# Exploring side chain swaps in a hydrolase minibinder

The target is an alpha/beta fold hydrolase from Halioxenophilus.

Target sequence: MEHPFMSAMAHSLCQQSLLVVRFNFEYMALIAATGKRRPPAKMPVLVAEFQHQLEAAASHWPGLSWFIGGKSMGGRVASMALNDCRAVAGVCIGYPFHPPKKYSDTRLQPLQDAEKAILIIQGTRDALGNQEEVSGYKLAASTQLLWLEDGDHDLKPRKKSGFSQQQHIVSAAQAIAQFCLA

Starting minibinder: VIRVERNPNLTDLEFEVQRKLVERAKETGYDVYANGFSYSPSGSDDDDDDDDDSPIIIGRISKENLPELLKALN

Predicted complex (target, then binder):
């Protein structure tokens, strides 16, 4: 049985000198506890929650340097929180540049306004921002993109690409680790 | 639940620091991963939930400050 994406990512990341901490936003925790679907909280609420969780983690484990990030919306929230918290840099896995098929409804402002480095791990076929679309965006000079060949929004390639999702997850974790340890 | 996946290139000091980091996770509601150890409050490592919106926090352990870090964790 395949591991969930973020668990596999975390296990690969922690092979280096990194502590990996995962939490659920409150609305996600309520879905898990009740089994009922809920809409996501508004972005300002999620940003404040992320900043609070970072401060709690930093208080609980003193003496570390901190990075924030996430998959999809988690990464977007992190990019919006980044300038106003203790984190050194940000990491996004599958940044949601636009909603599916709404190509002009872009979410570039956090990436354009970033005052700290951001690493974006993106599949070249990601429906929320593919390589052709993103090559036309103007992002902050400190923002880096790592493209994973044929990967979709979950970094999953098609079989004939010669890659597997597991290979892409390992490559992403290695790049993130190098970024954080640099 | 603590699982041990130790990188063989870790020094004994690095391993001890990582062990103490994960043991402190028992006081939280976080899923925590370090080389050689992990902790999940739910007791499950193979959560079937889709991770589409998952946040992550990463703490870098400075090798040059390991003794100071170990002291702060005690």
């Amino acid at each position: 049985m395949e591991h969930p994406f973020m668990s596999a990512m975390a296990h690969s990341l922690c092979q280096q000198s990194l502590l990996v901490v995962r939490f659920n936003f409150e609305y996600m925790a309520l879905i898990a506890a009740t089994g009922k679907r809920r809409p996501p909280a508004k972005m300002p609420v999620l940003v404040a929650e992320f900043q609070h969780q970072l401060e709690a983690a930093a208080s609980h484990w003193p003496g570390l340097s901190w990075f924030i990030g996430g998959k999809s919306m988690g990464g977007r929230v992190a990019s919006m929180a980044l300038n106003d918290c203790r984190a050194v840099a940000g990491v996004c896995i599958g940044y949601p540049f636009h909603p599916p098929k709404k190509y002009s409804d872009t979410r570039l402002q956090p990436l354009q306004d970033a005052e700290k480095a951001i690493l974006i791990i993106q599949g070249t076929r990601d429906a929320l921002g593919n390589q052709e679309e993103v090559s036309g965006y103007k992002l902050a000079a400190s923002t880096q993109l790592l493209w994973l060949e044929d990967g979709d929004h979950d970094l999953k390639p098609r079989k004939k690409s010669g890659f597997s999702q597991q290979q892409h997850i390992v490559s992403a974790a290695q790049a993130i680790a190098q970024f954080c340890l640099a | 639940v603590i699982r041990v996946e130790r990188n063989p290139n870790l020094t004994d000091l690095e391993f001890e620091v990582q062990r103490k980091l994960v043991e402190r996770a028992k006081e939280t509601g976080y899923d925590v991963y370090a080389n050689g150890f992990s902790y999940s409050p739910s007791g499950s490592d193979d959560d079937d939930d889709d991770d589409d919106d998952s946040p992550i926090i990463i703490g870098r352990i400075s090798k040059e400050n390991l003794p100071e870090l170990l002291k702060a964790l005690n």

All structures and outcomes here are computed predictions, and real binding may differ.

## 1. What do A25V and L69Q do in the binder's helices?

Together they are expected to reduce affinity. Q69 trades light contact with target P62 and L64 for a hydrogen bond to the backbone of target G63, while V25 loses alanine's faint touch on target H60 and W61. The new bond may not repay those losses.

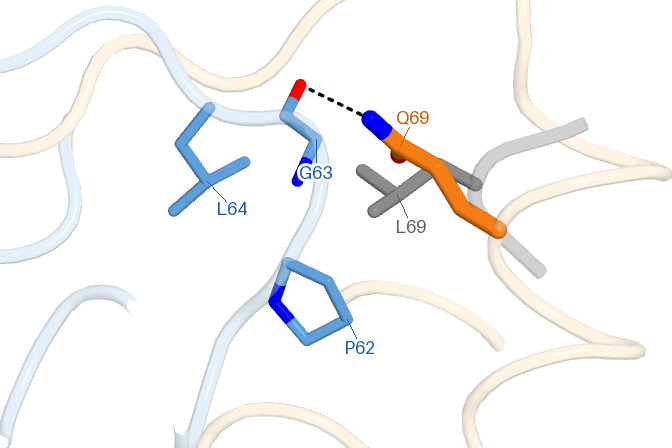
L69Q near target P62, G63 and L64, with the old side chain gray, the new one orange and target residues blue. Dashes in these pictures mark polar contacts in a single prediction; a bond that most other predictions lack is treated as absent in the text.

## 2. How does I57P fare in a binder strand?

The predicted effect is strongly negative. I57 pairs its backbone with target V21 and nestles against target F23, F50, L54 and W66. With proline, no reliable binding arrangement emerges. Proline lacks a backbone NH, so it probably disrupts strand pairing.

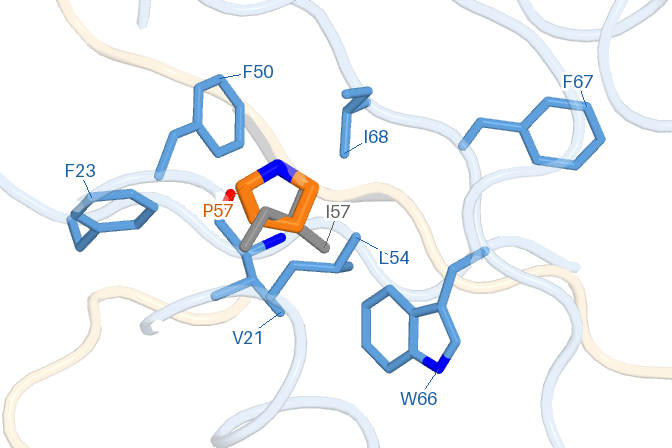
I57P among target V21, F23, F50, L54 and W66.

## 3. What about D31T with L69H?

This candidate is expected to reduce affinity. T31 keeps its strand's backbone bond to target R22, but H69 loses leucine's light contact with target P62 and L64. Both polar replacements at 69 hint at a preference for a hydrophobic residue, though neither is tested alone.

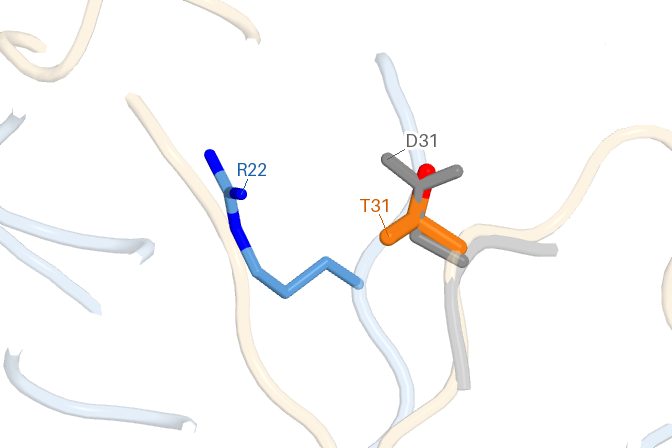
D31T beside target R22.

## 4. What follows from R24L and Y33F?

Predicted affinity falls. In the binder's first helix, L24 still touches target W61 but loses arginine's hydrogen bonds to target H60. On the strand, F33 lacks the hydroxyl that bonds to target R22, and also loses contact with target H11. Either swap could be responsible.

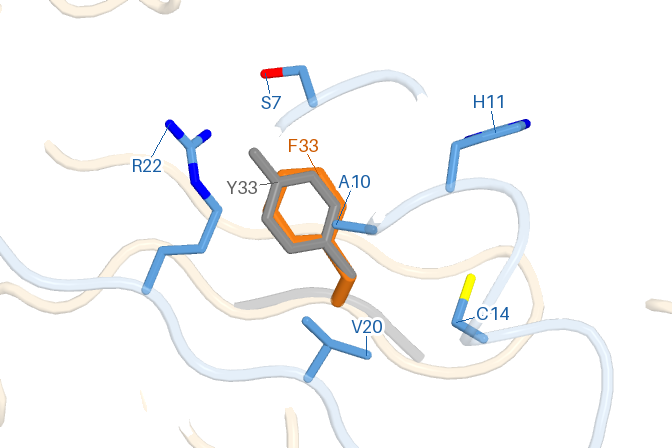
Y33F near target A10, H11, C14, V20 and R22.

## 5. How do T28S and Y33T compare?

Their predicted effect is negative. The binder's loop still meets target H60 through S28. T33 keeps the backbone bond to target V20, but its short side chain no longer reaches target H11, V20 or R22. Tyrosine's length and hydroxyl may both matter here.

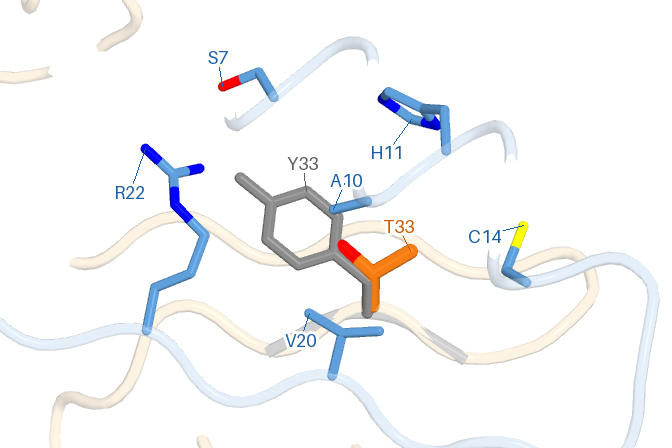
Y33T with target A10, H11, C14, V20 and R22.

## 6. What happens with I57L and A72L?

The pair is expected to enhance affinity and replaces the starting sequence as the best design so far. Unlike proline, L57 preserves strand pairing and the hydrophobic cluster, exchanging side chain contact with target Q53 for target V21. In the last helix, L72 rests against target P62, which alanine only grazes. Better hydrophobic fit at either site could explain the gain.

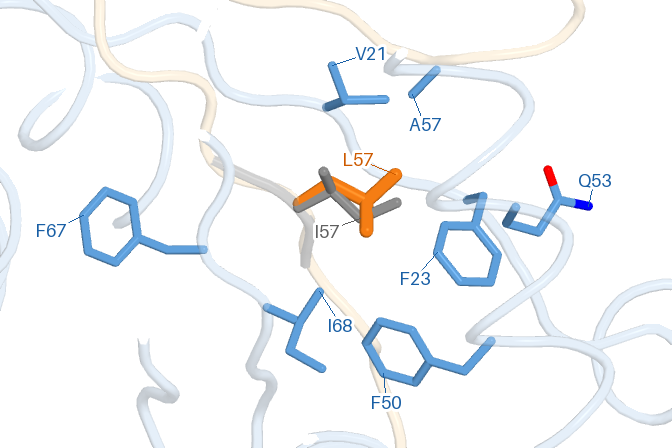
I57L among target V21, F23, F50 and Q53.

## 7. Where do P55Y and K63H lead?

They lead to lower predicted affinity. Y55 adds a backbone bond from its strand to target F23 and reaches target G74 and V77, but loses target M28. In a binder loop, H63 adds a hydrogen bond to target S17. These gains do not explain the decline, though tyrosine may be too bulky for the site.

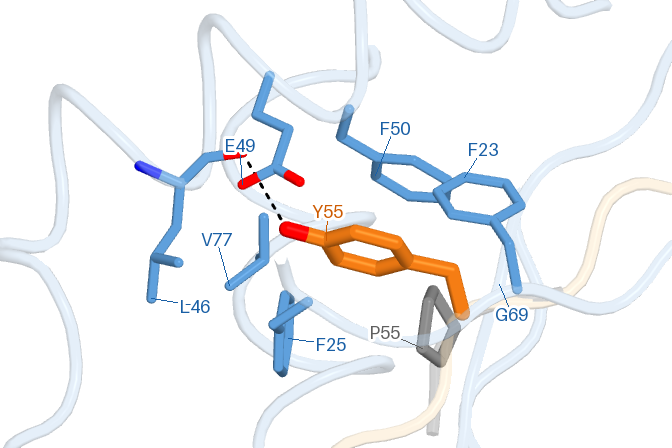
P55Y near target F23, F25, F50 and V77.

## 8. What does D31H do alone?

The predicted effect is positive, and H31 joins the best design so far. Like aspartate and threonine, histidine pairs its backbone with target R22. The contacts are unchanged and leave the gain unexplained.

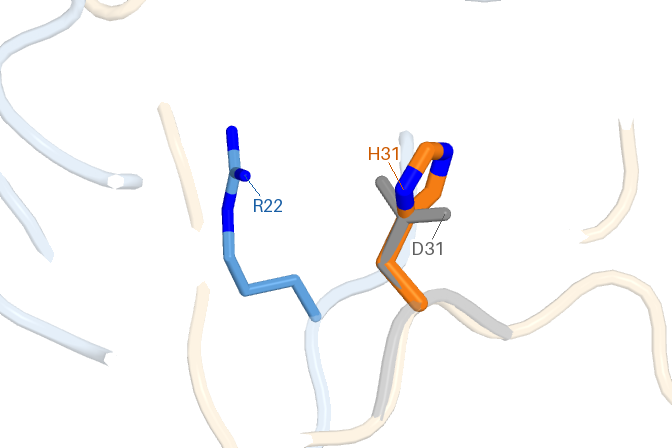
D31H beside target R22.

## 9. How does the first helix respond to L21M?

This swap is expected to reduce affinity. M21 retains leucine's contacts with target L19 and W61 and adds target L64, while binder R24 shifts its packing from target W61 to H60. Flexible methionine may fit this hydrophobic patch less snugly.

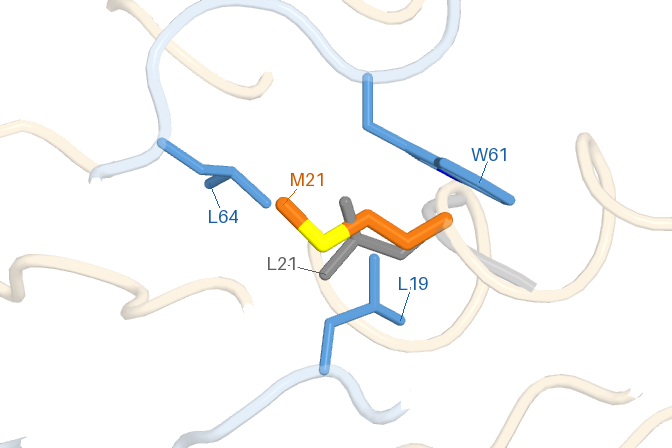
L21M among target L19, W61 and L64.

## 10. What comes of combining P55I and G59M?

Predicted affinity drops sharply. I55 gains a backbone bond to target F23 but, like tyrosine, loses target M28. Along the same strand, M59 keeps its backbone bond to target L19 and inserts a side chain against target L19 and W66. Binder L21 and N35 lose contacts, suggesting that added bulk disturbs the wider interface.

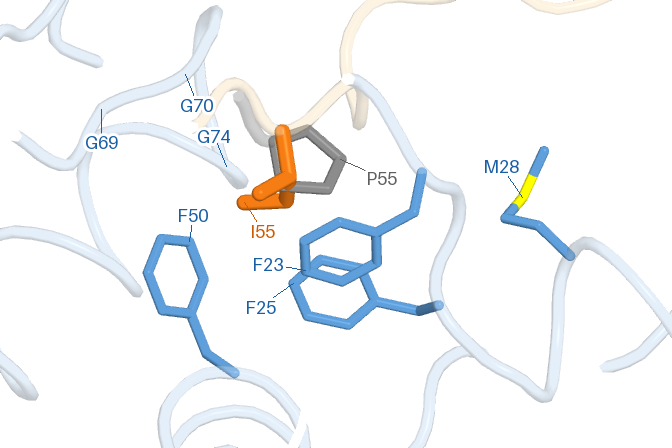
P55I near target F23, F25, M28 and F50.

## 11. What is the effect of A34F with S54N?

It is predicted to be strongly negative. In its loop, N54 keeps serine's contacts with target M6 and K71. F34 sets a large ring against target Q16, L18 and L19, where the strand's alanine only skims the surface. Binder L21 and I61 lose their hold on target L19 and L18, respectively, so crowding is plausible, although the swaps are not separated.

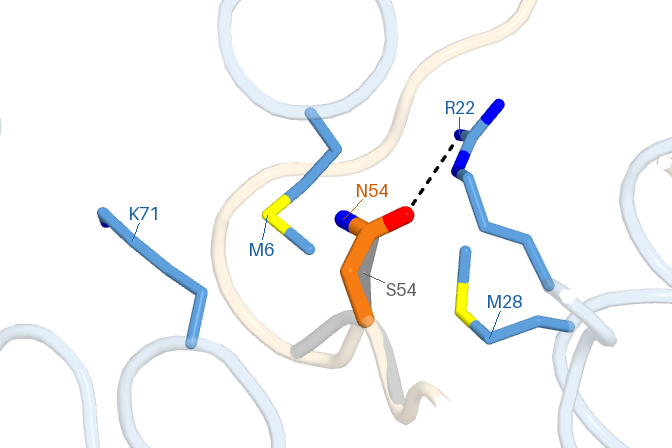
S54N with target M6, R22, M28 and K71.

## 12. And S54Y by itself?

The candidate is expected to reduce affinity. Y54 retains serine's contacts, reaches target R22 and M28, and hydrogen bonds to target N24. Those additions do not account for the result; this loop may simply favor a small residue.

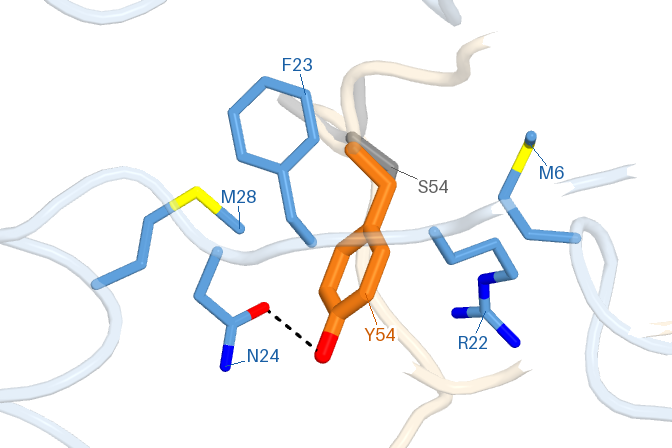
S54Y near target M6, R22, N24 and M28.

## 13. Does D48N matter in the binder's acidic loop?

Yes, the predicted effect is negative. Neither aspartate nor asparagine makes lasting contact with the target here. Removing a charge might alter longer-range electrostatics or the loop's shape.

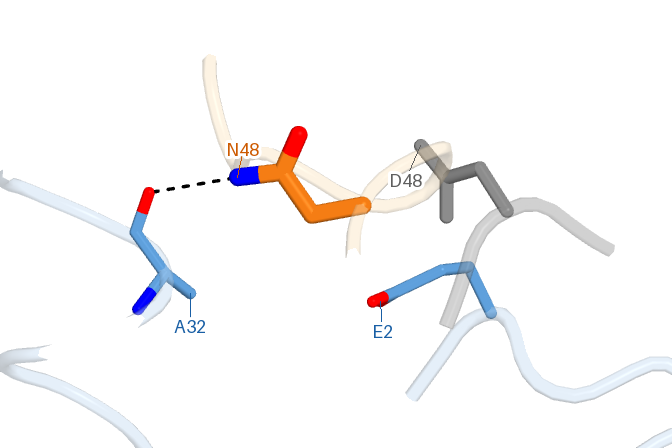
D48N with target E2 and A32, the old binder overlaid on the new pose.

## 14. What changes with E5S and S62Y?

These loop swaps are expected to enhance affinity, and both enter the best design so far. Binder position 5 has no stable contact before or after. Y62 lies against target S65 and hydrogen bonds to it, where serine had no steady partner. Nearby, binder R60 trades packing against target L18, S65 and F67 for bonds to the backbone of target L181 and A182. This local rearrangement may help, but E5S could also contribute.

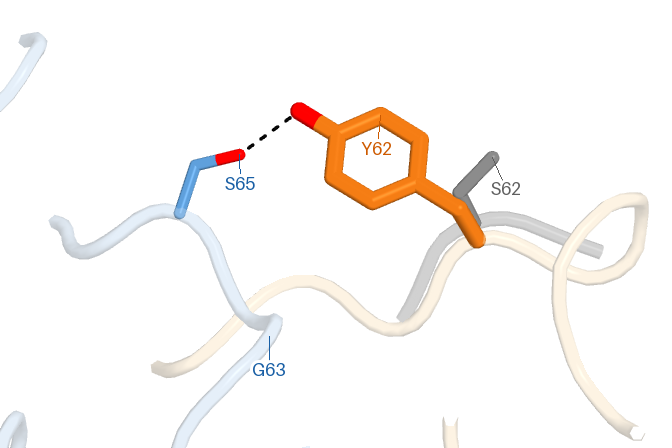
S62Y beside target G63 and S65.

## 15. What does D49G do to the acidic loop?

Predicted affinity is essentially unchanged, so the swap is not kept. D49 has no stable target partner, and glycine only brushes target P4, consistent with a minor role at the interface.

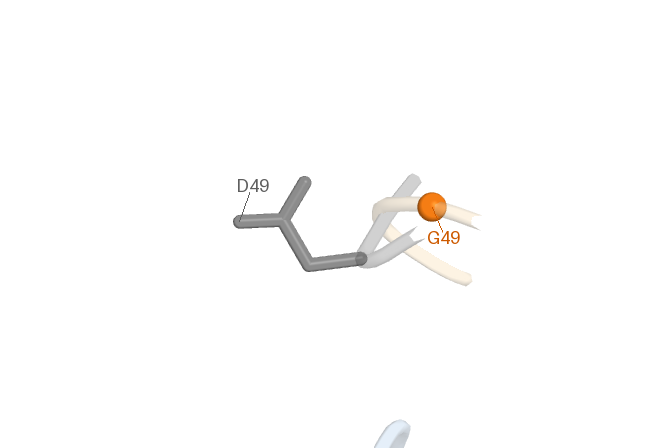
D49G, with no target residue close enough to draw.

## What does this target want from a binder?

The best design overall carries E5S, D31H, I57L, S62Y and A72L. Its predicted affinity is far better than the starting design's, and its interface is modelled with confidence.

Final sequence: VIRVSRNPNLTDLEFEVQRKLVERAKETGYHVYANGFSYSPSGSDDDDDDDDDSPILIGRIYKENLPELLKLLN

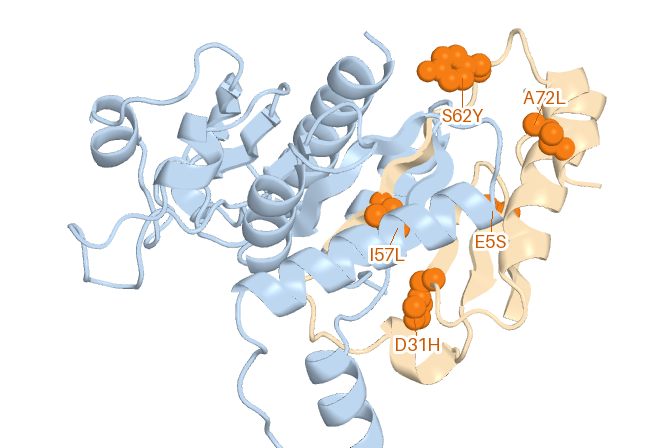
The final complex, with the target pale blue, the binder pale orange and side chains changed from the start as orange spheres.

The predictions favor a binder whose strands pair with the target's backbone, through positions 31 and 33 and from 56 to 60. At binder position 57, leucine suits the hydrophobic cluster around target F23, F50 and W66. Binder L21 covers target L19 and W61, while binder R24 and Y33 supply hydrogen bonds to target H60 and R22, respectively. Histidine is favored at 31 on its own evidence; L57, L72, S5 and Y62 are supported only as parts of paired swaps.

The predictions also favor keeping the binder's A34, S54, P55 and G59 compact, L69 hydrophobic and D48 charged, though several of these preferences rest on paired swaps too. Above all, they argue against proline at 57 and against combinations that add bulk at the small strand positions, even when that bulk makes new contacts.